The target is an actinomycete protein containing a DNA-binding domain of the kind found in methylated-DNA-[protein]-cysteine S-methyltransferases. Its site spans helices and loops, mixing small residues, several arginines, acidic side chains and a hydrophobic patch.

Target sequence: MASNDDYAESVLSVVERIPPGRVMTYGAIAEYLGAGGPRQVGSVMSHYGGPVPWHRVVNASGRVVPGHEQEALRRLREEGTPLRGDRVNLREALWWPDESDR

Starting design, a helical minibinder of 84 residues: EEWRERLRRDVEFAKRVLESPEVEKSEEEKEKMRRAFERALETVSEEQAEYIIDLAEIAKRNPRYSPREFMQELEAVLDEILGR

Folding the sequences together gives this model.
């Protein structure tokens, strides 16, 4: 497997591409990369996520990053991200890097 | 009323996906999931139901969201909203 730095770079590169008003889940990032899982993506975000739009990465129920909920929700609201209470509305907000037409 | 019927339909969809050969769970693990589905139908709030409905609707529409990934993420949601 590539070094921790190579994997981290891959994760951050995906996160940088998420547009304002949209999100990805930790699991969706791992699936897109074909490597690691949601825990490994979460670890990268915890260690290296500061300079990327970390608030746009949420868990499977749309819950924002633990420990930074108020700031994450504030940023998501400013960007017009569809929310239901304190969770992201994944049906409306989930973003896919692929360009396939459907 | 509408959200309960939608939840019921999406749980039925999830039950069918659980039986997919792509879902690598033991029969014991599948039975645990079936019980969690039934508890969800009986106990979740409208807000909690939306978390389940969201994943099911994504799984129905997006082939990139595999049966394996859907079941793993759905299990995580059920653990979160139903407790341990």
């Amino acid at each position: 497997m590539a070094s921790n730095d190579d994997y981290a770079e891959s994760v951050l590169s995906v996160v940088e591409r998420i547009p304002p008003g949209r999100v990805m889940t930790y699991g969706a990032i791992a699936e897109y990369l074909g490597a690691g899982g949601p825990r490994q993506v979460g670890s990268v975000m915890s260690h290296y996520g500061g300079p990327v739009p970390w608030h746009r990465v949420v868990n499977a129920s749309g819950r924002v990053v633990p420990g930074h909920e108020q700031e994450a929700l504030r940023r998501l609201r400013e960007e017009g991200t569809p929310l239901r209470g304190d969770r992201v509305n994944l049906r409306e907000a989930l973003w896919w890097p692929d360009e396939s037409d459907r | 009323e509408e959200w309960r019927e939608r939840l019921r339909r999406d749980v039925e969809f999830a039950k069918r996906v659980l039986e997919s050969p792509e879902v690598e769970k033991s029969e014991e693990e599948k039975e645990k999931m079936r019980r969690a589905f039934e508890r969800a139908l009986e106990t979740v709030s409208e807000e909690q139901a939306e978390y389940i409905i969201d994943l099911a609707e994504i799984a129905k529409r997006n082939p990139r969201y595999s049966p394996r990934e859907f079941m793993q993420e759905l299990e995580a949601v059920l653990d979160e909203i139903l407790g341990r």

All structures and binding outcomes here are computed by a prediction model, not measured. Each trial is made from, and compared with, the best design so far. Residues are the binder's unless described as the target's.

What happens when I58V and E80D shorten two side chains of the starting design?

Prediction: Binding suffers a large predicted loss, and the model cannot place the binder with confidence. Beforehand, I58 in helix 3 rests against target L90 and L94, while E80 in helix 4 hydrogen-bonds to target S61 and forms a salt bridge with target R87. Both swaps preserve chemical character, so lost reach at either position may be responsible.

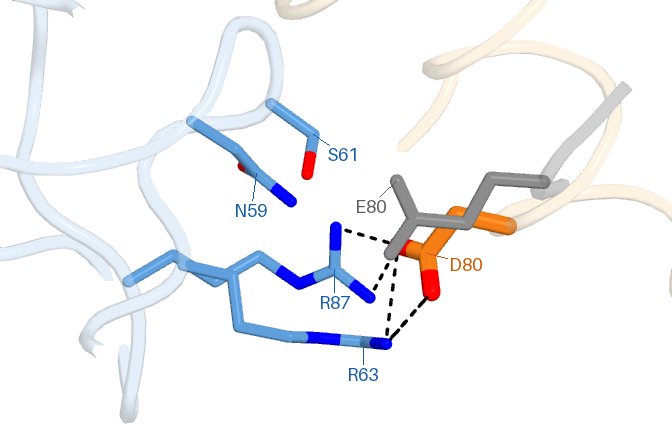
E80D beside target N59, S61, R63 and R87, with the old side chain gray, the new one orange and target residues blue. Here and below, any dashes link polar atoms that lie close in one sampled model; the discussion ignores those that don't recur across predictions.

How does the starting design fare with L55I and N62S?

Prediction: It comes out far behind, with no dependable binding geometry. The original L55 in helix 3 only grazes target A60 and L90, and loop residue N62 lies against target W96. Those contacts explain little, though isoleucine branches near the backbone and might disturb the binder's own helix packing.

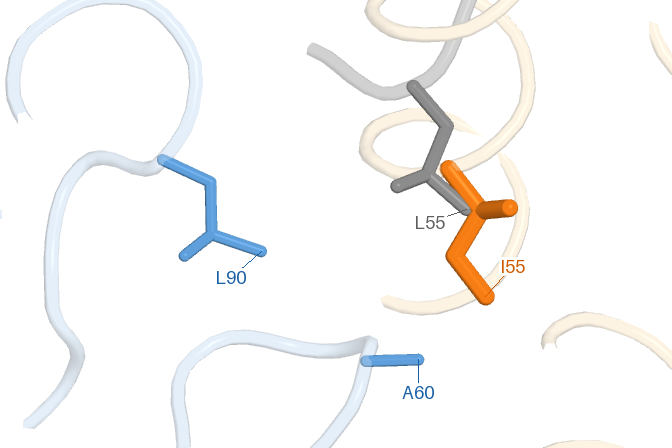
L55I with target A60 and L90.

What do S66T and A76E do together?

Prediction: They bring a large predicted gain, giving a new best design so far. Loop position 66 brushes target E31 with either side chain. In helix 4, A76 has no lasting contact, whereas the longer E76 reaches target A60. E69 also gains a hydrogen bond to the backbone of target A28, and E73 settles against target T25. Helix 4 seems better seated, though neither swap can take sole credit.

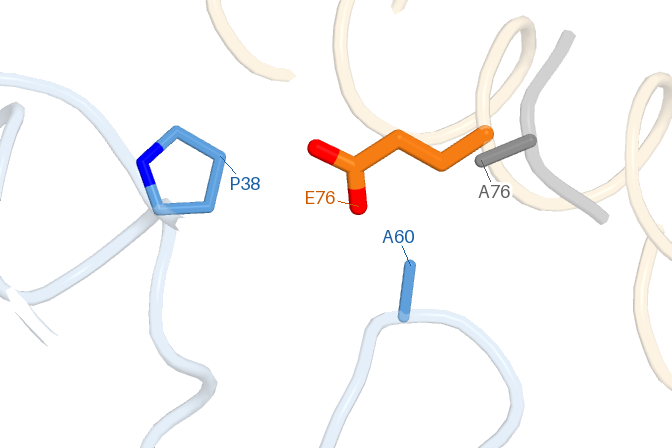
A76E with target P38 and A60.

What if E73N and E80N turn two helix 4 glutamates into asparagines?

Prediction: The variant is far less likely to bind, by the model, which finds no convincing placement. E73 otherwise hydrogen-bonds to target T25 and touches target A60, while E80 engages target S61, R63 and R87. Asparagine is shorter and neutral, so it cannot form the arginine salt bridges and may fall short of the hydroxyl groups.

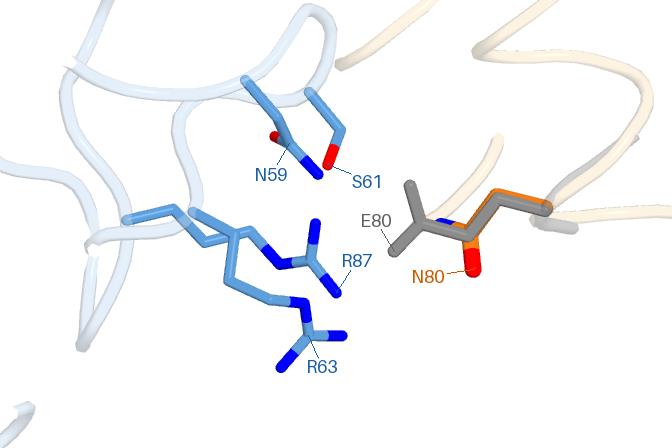
E80N, overlaid on the earlier design's pose, with target N59, S61, R63 and R87.

What is the effect of Y51A with E69V?

Prediction: The pair is predicted to improve binding greatly and is carried forward. In helix 3, alanine gives up tyrosine's packing against target S61 and R87 and its hydrogen bond to that arginine. V69 loses the bond to target A28 but still touches target E31, now without a competing negative charge. Relief of that repulsion plausibly outweighs the losses, which include Y65 leaving target W96. Meanwhile, Q72 meets target P38, and new hydrogen bonds join T66 to target E31 and E73 to the backbone of target G27.

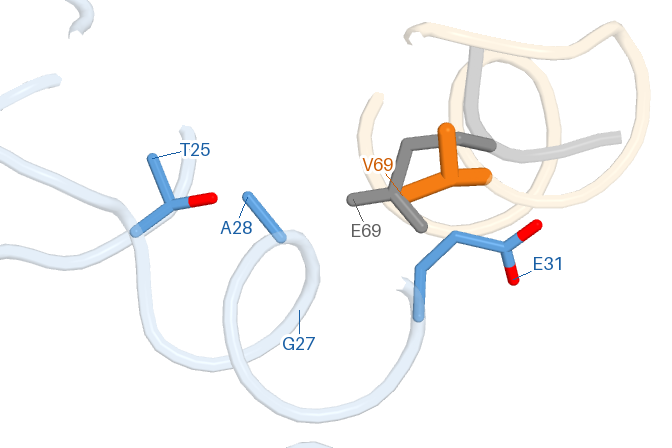
E69V with target T25, G27, A28 and E31.

How do N62V and V77L change the picture?

Prediction: This trial falls far behind in the prediction. Position 62 has no consistent contact before or after. V77 in helix 4 fits against target A60 and S61, but leucine retains only the serine, and E47 ends up near the like-charged target D86. The larger side chain may nudge the helix out of a close fit.

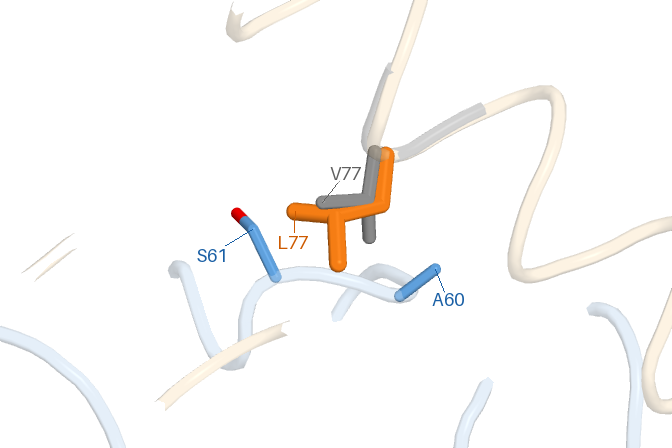
V77L with target A60 and S61.

What follows from E50M and E80R?

Prediction: A large predicted loss follows. Methionine at 50, in helix 3, forfeits salt bridges to target R84 and R91. Arginine at 80 loses the bridges to target R63 and R87 and the hydrogen bond to target S61, merely skimming that serine and target N59. A positive charge probably suits this arginine-rich area poorly.

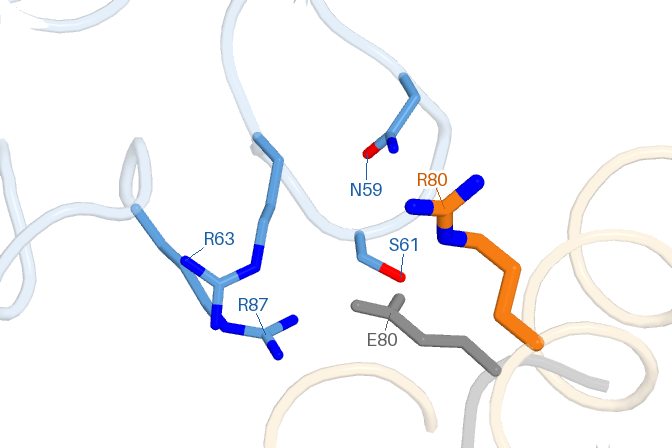
E80R with target N59, S61, R63 and R87.

How does helix 4 respond to E73P and E76L?

Prediction: These swaps are predicted to impair binding severely, leaving the binder's position uncertain. E73 normally hydrogen-bonds to target T25 and the backbone of target G27, and both glutamates touch target A60. Proline cannot supply those bonds and tends to distort helices, making it the likelier cause, although leucine's share is unknown.

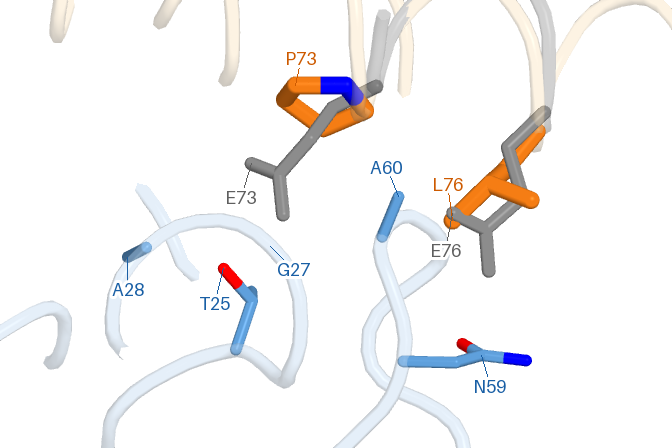
E73P and E76L, overlaid on the earlier design's pose, with target T25, G27, A28, N59 and A60.

What about two leucines, through A51L and V69L?

Prediction: The variant comes out ahead in the prediction and becomes the best design so far. Where A51 hardly reaches target R87, L51 lies against both it and target S61. L69 keeps valine's contact with target E31 and adds target G27, A28 and W96. Y65 also returns to that tryptophan. Broader packing appears to outweigh the loss of E73's contact with target G27 and E50's bridge to target R91.

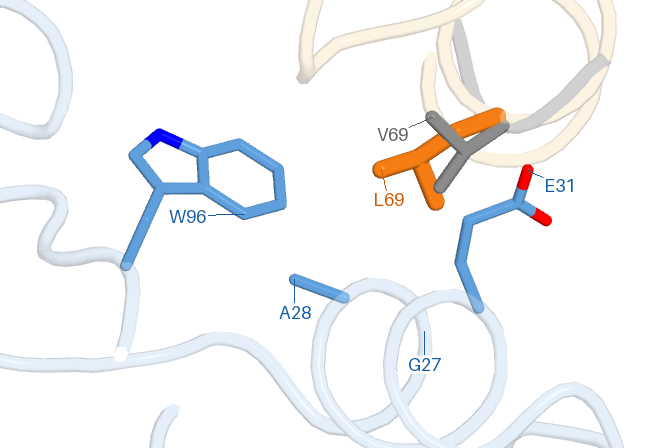
V69L with target G27, A28, E31 and W96.

Where do E50A and N62S leave the design?

Prediction: Predicted binding is about the same, and neither swap is kept. Alanine removes the salt bridge to target R84, suggesting that E50's bridge is dispensable. Position 62 grazes target W96 either way. Tolerance of N62S here points toward L55I as the trouble in their earlier pairing, though the surrounding design has changed.

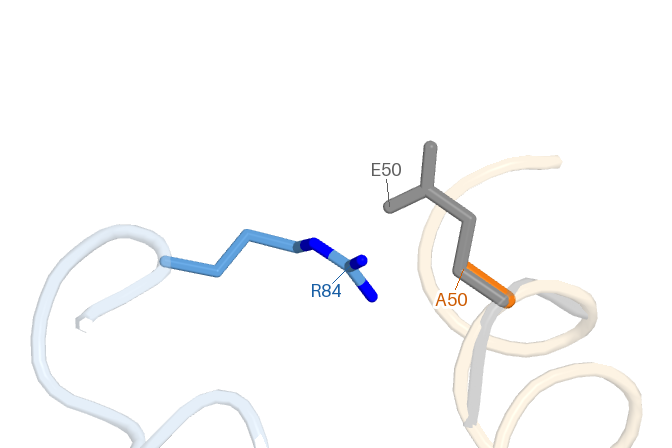
E50A with target R84.

What comes of E42R and R84Q in the binder?

Prediction: The model sees no real change, and the best design so far stands. Neither position 42 in helix 2 nor the binder's last residue, 84, maintains contact with the target before or after, which probably explains why their charges matter so little.

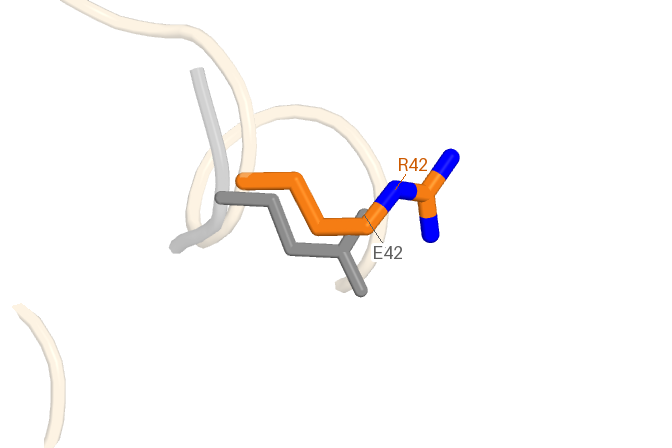
E42R, with no target residue near enough to draw.

How does R64N combined with E73I turn out?

Prediction: Binding becomes much less likely, by the model, and no reliable complex emerges. Loop residue R64 ordinarily lies along target W96 and pairs with the negative target D98. Asparagine lacks its length and charge, while isoleucine cannot replace E73's hydrogen bond to target T25. Either loss, or both, could account for the result.

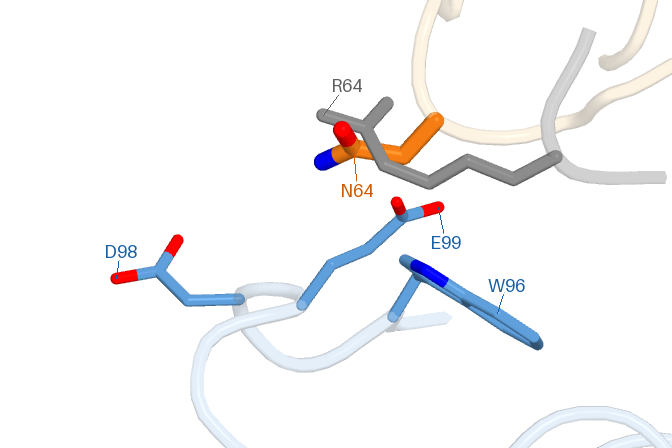
R64N with target W96, D98 and E99.

What happens with E50R and R68K?

Prediction: The variant comes out roughly level and is not adopted. R50 touches target R84, exchanging a salt bridge for neighboring positive charges. In helix 4, K68 loses arginine's bridge to target E31, and T66's hydrogen bond to that glutamate disappears too. These polar contacts seem to contribute little, perhaps because water competes for them.

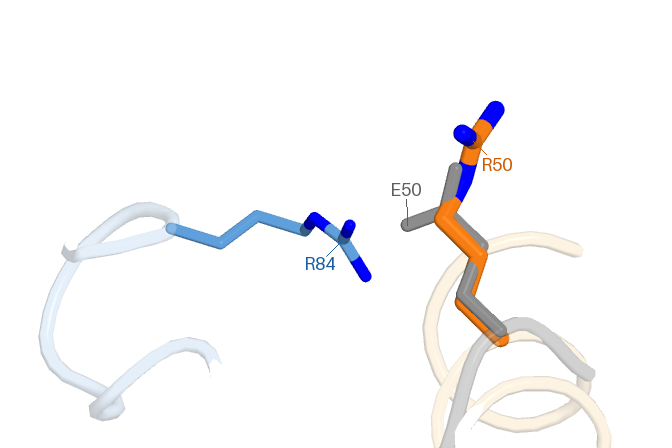
E50R with target R84.

What do R61E and E73D bring?

Prediction: The result is a predicted loss. In helix 3, E61 trades a hydrogen bond to the backbone of target R91 for a seemingly favorable salt bridge with that residue. D73, however, keeps target A60 while losing target T25, suggesting that charge cannot substitute for length. Y65 also leaves target L94, and T66 loses its bond to target E31.

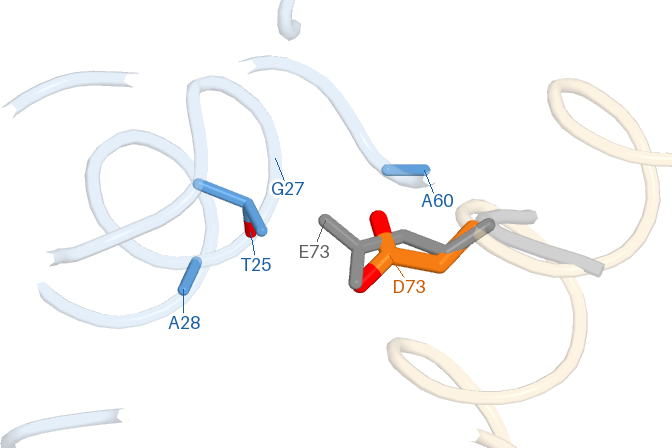
E73D with target T25, G27, A28 and A60.

How do L51E and E57D play out in helix 3?

Prediction: They are predicted to impair binding. In place of leucine's nonpolar contacts, E51 hydrogen-bonds to target S61 and forms a salt bridge with target R87. Position 57 still touches target R91, but V77 loses target S61. The contacts do not clearly explain the outcome; stripping water from glutamate may cost more than its new bonds return.

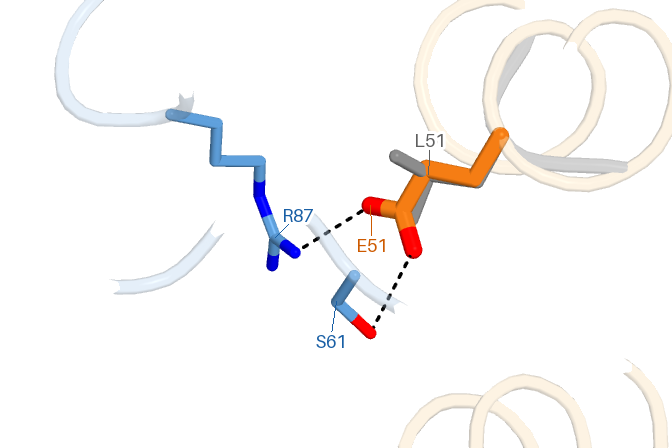
L51E with target S61 and R87.

What if E73D is paired with R64K?

Prediction: This pair comes out behind in the prediction. K64 preserves arginine's contacts with target W96 and D98, including the salt bridge. D73 again loses target T25, and E76 again picks up a hydrogen bond to the backbone of target A60. Two losses sharing E73D suggest that glutamate's reach matters, although that swap is never tested alone.

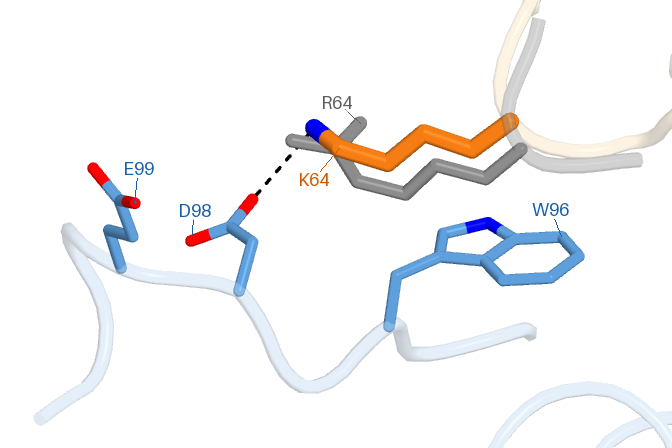
R64K with target W96, D98 and E99.

How does the design take E50Q with R68K?

Prediction: Modelled binding holds about steady, and the swaps are left behind. Q50 touches target R84 without a salt bridge. K68 this time retains the bridge to target E31, while T66 loses its hydrogen bond there. With alanine, arginine and glutamine all tolerated at 50, E80R looks the likelier cause of the earlier loss alongside E50M.

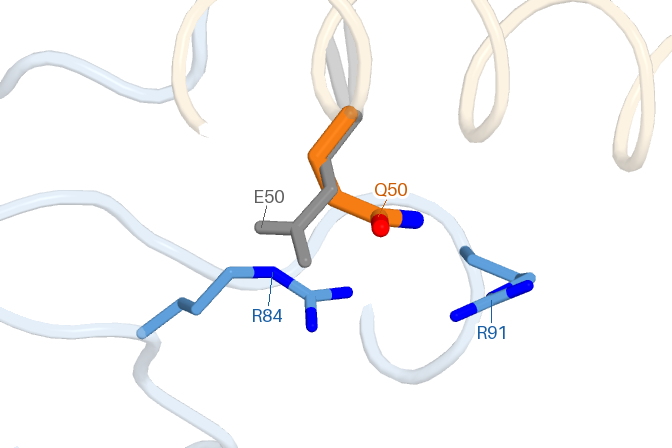
E50Q with target R84 and R91.

What results from D54Y and Y65F?

Prediction: The design is less likely to bind, by the model. In helix 3, Y54 still touches target R91 but replaces aspartate's salt bridge to target R84 with a hydrogen bond. In the loop, F65 keeps tyrosine's contacts with target L94 and W96. E57 gains a bridge to target R91, while E73 packs less closely with target T25. Lost charge or added bulk at 54 is a plausible cause, though Y65F may contribute.

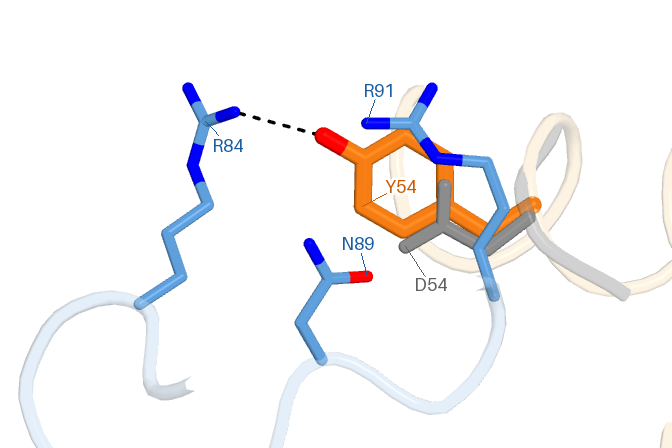
D54Y with target R84, N89 and R91.

Which design is best overall?

The design carrying Y51L, S66T, E69L and A76E comes out far ahead of the start in the prediction, with a confidently modelled interface.

Its sequence: EEWRERLRRDVEFAKRVLESPEVEKSEEEKEKMRRAFERALETVSEEQAELIIDLAEIAKRNPRYTPRLFMQELEEVLDEILGR

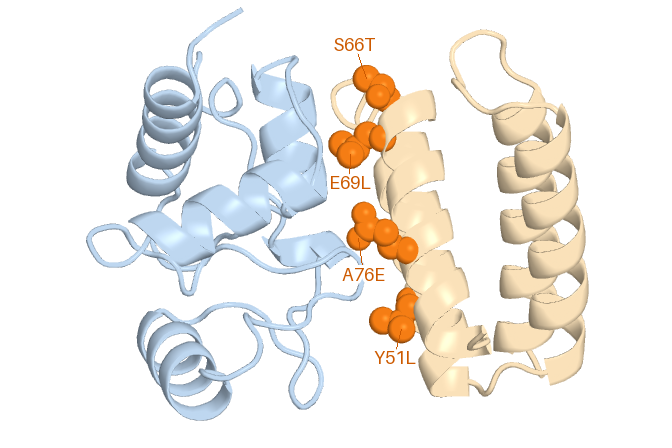
The final complex, with the target pale blue, the binder pale orange and side chains that differ from the start as orange spheres.

What does this target want from a binder?

The swaps come in pairs, so advice on single positions is inferred. The predictions favor full-length glutamates in helix 4: E73 reaching target T25, and E80 meeting target S61, R63 and R87. Around them, they favor E76 and a compact V77 against target A60, and nonpolar leucine at 69 beside target E31 and W96.

Along helix 3 and the following loop, they favor L51 against target S61 and R87, an acidic D54 at target R84, and a hydrophobic I58 on target L90 and L94. The best design also keeps a long, positive R64 by target D98 and an aromatic Y65 on target W96. Binder positions 42, 50 and 84 appear permissive, and 68 accepts lysine.

The predictions argue against shortening or replacing the glutamates at 73 and 80, putting an acid at 51 or 69, enlarging 77, or placing isoleucine at 55. On this surface, reach and fit appear to count for more than simply adding salt bridges.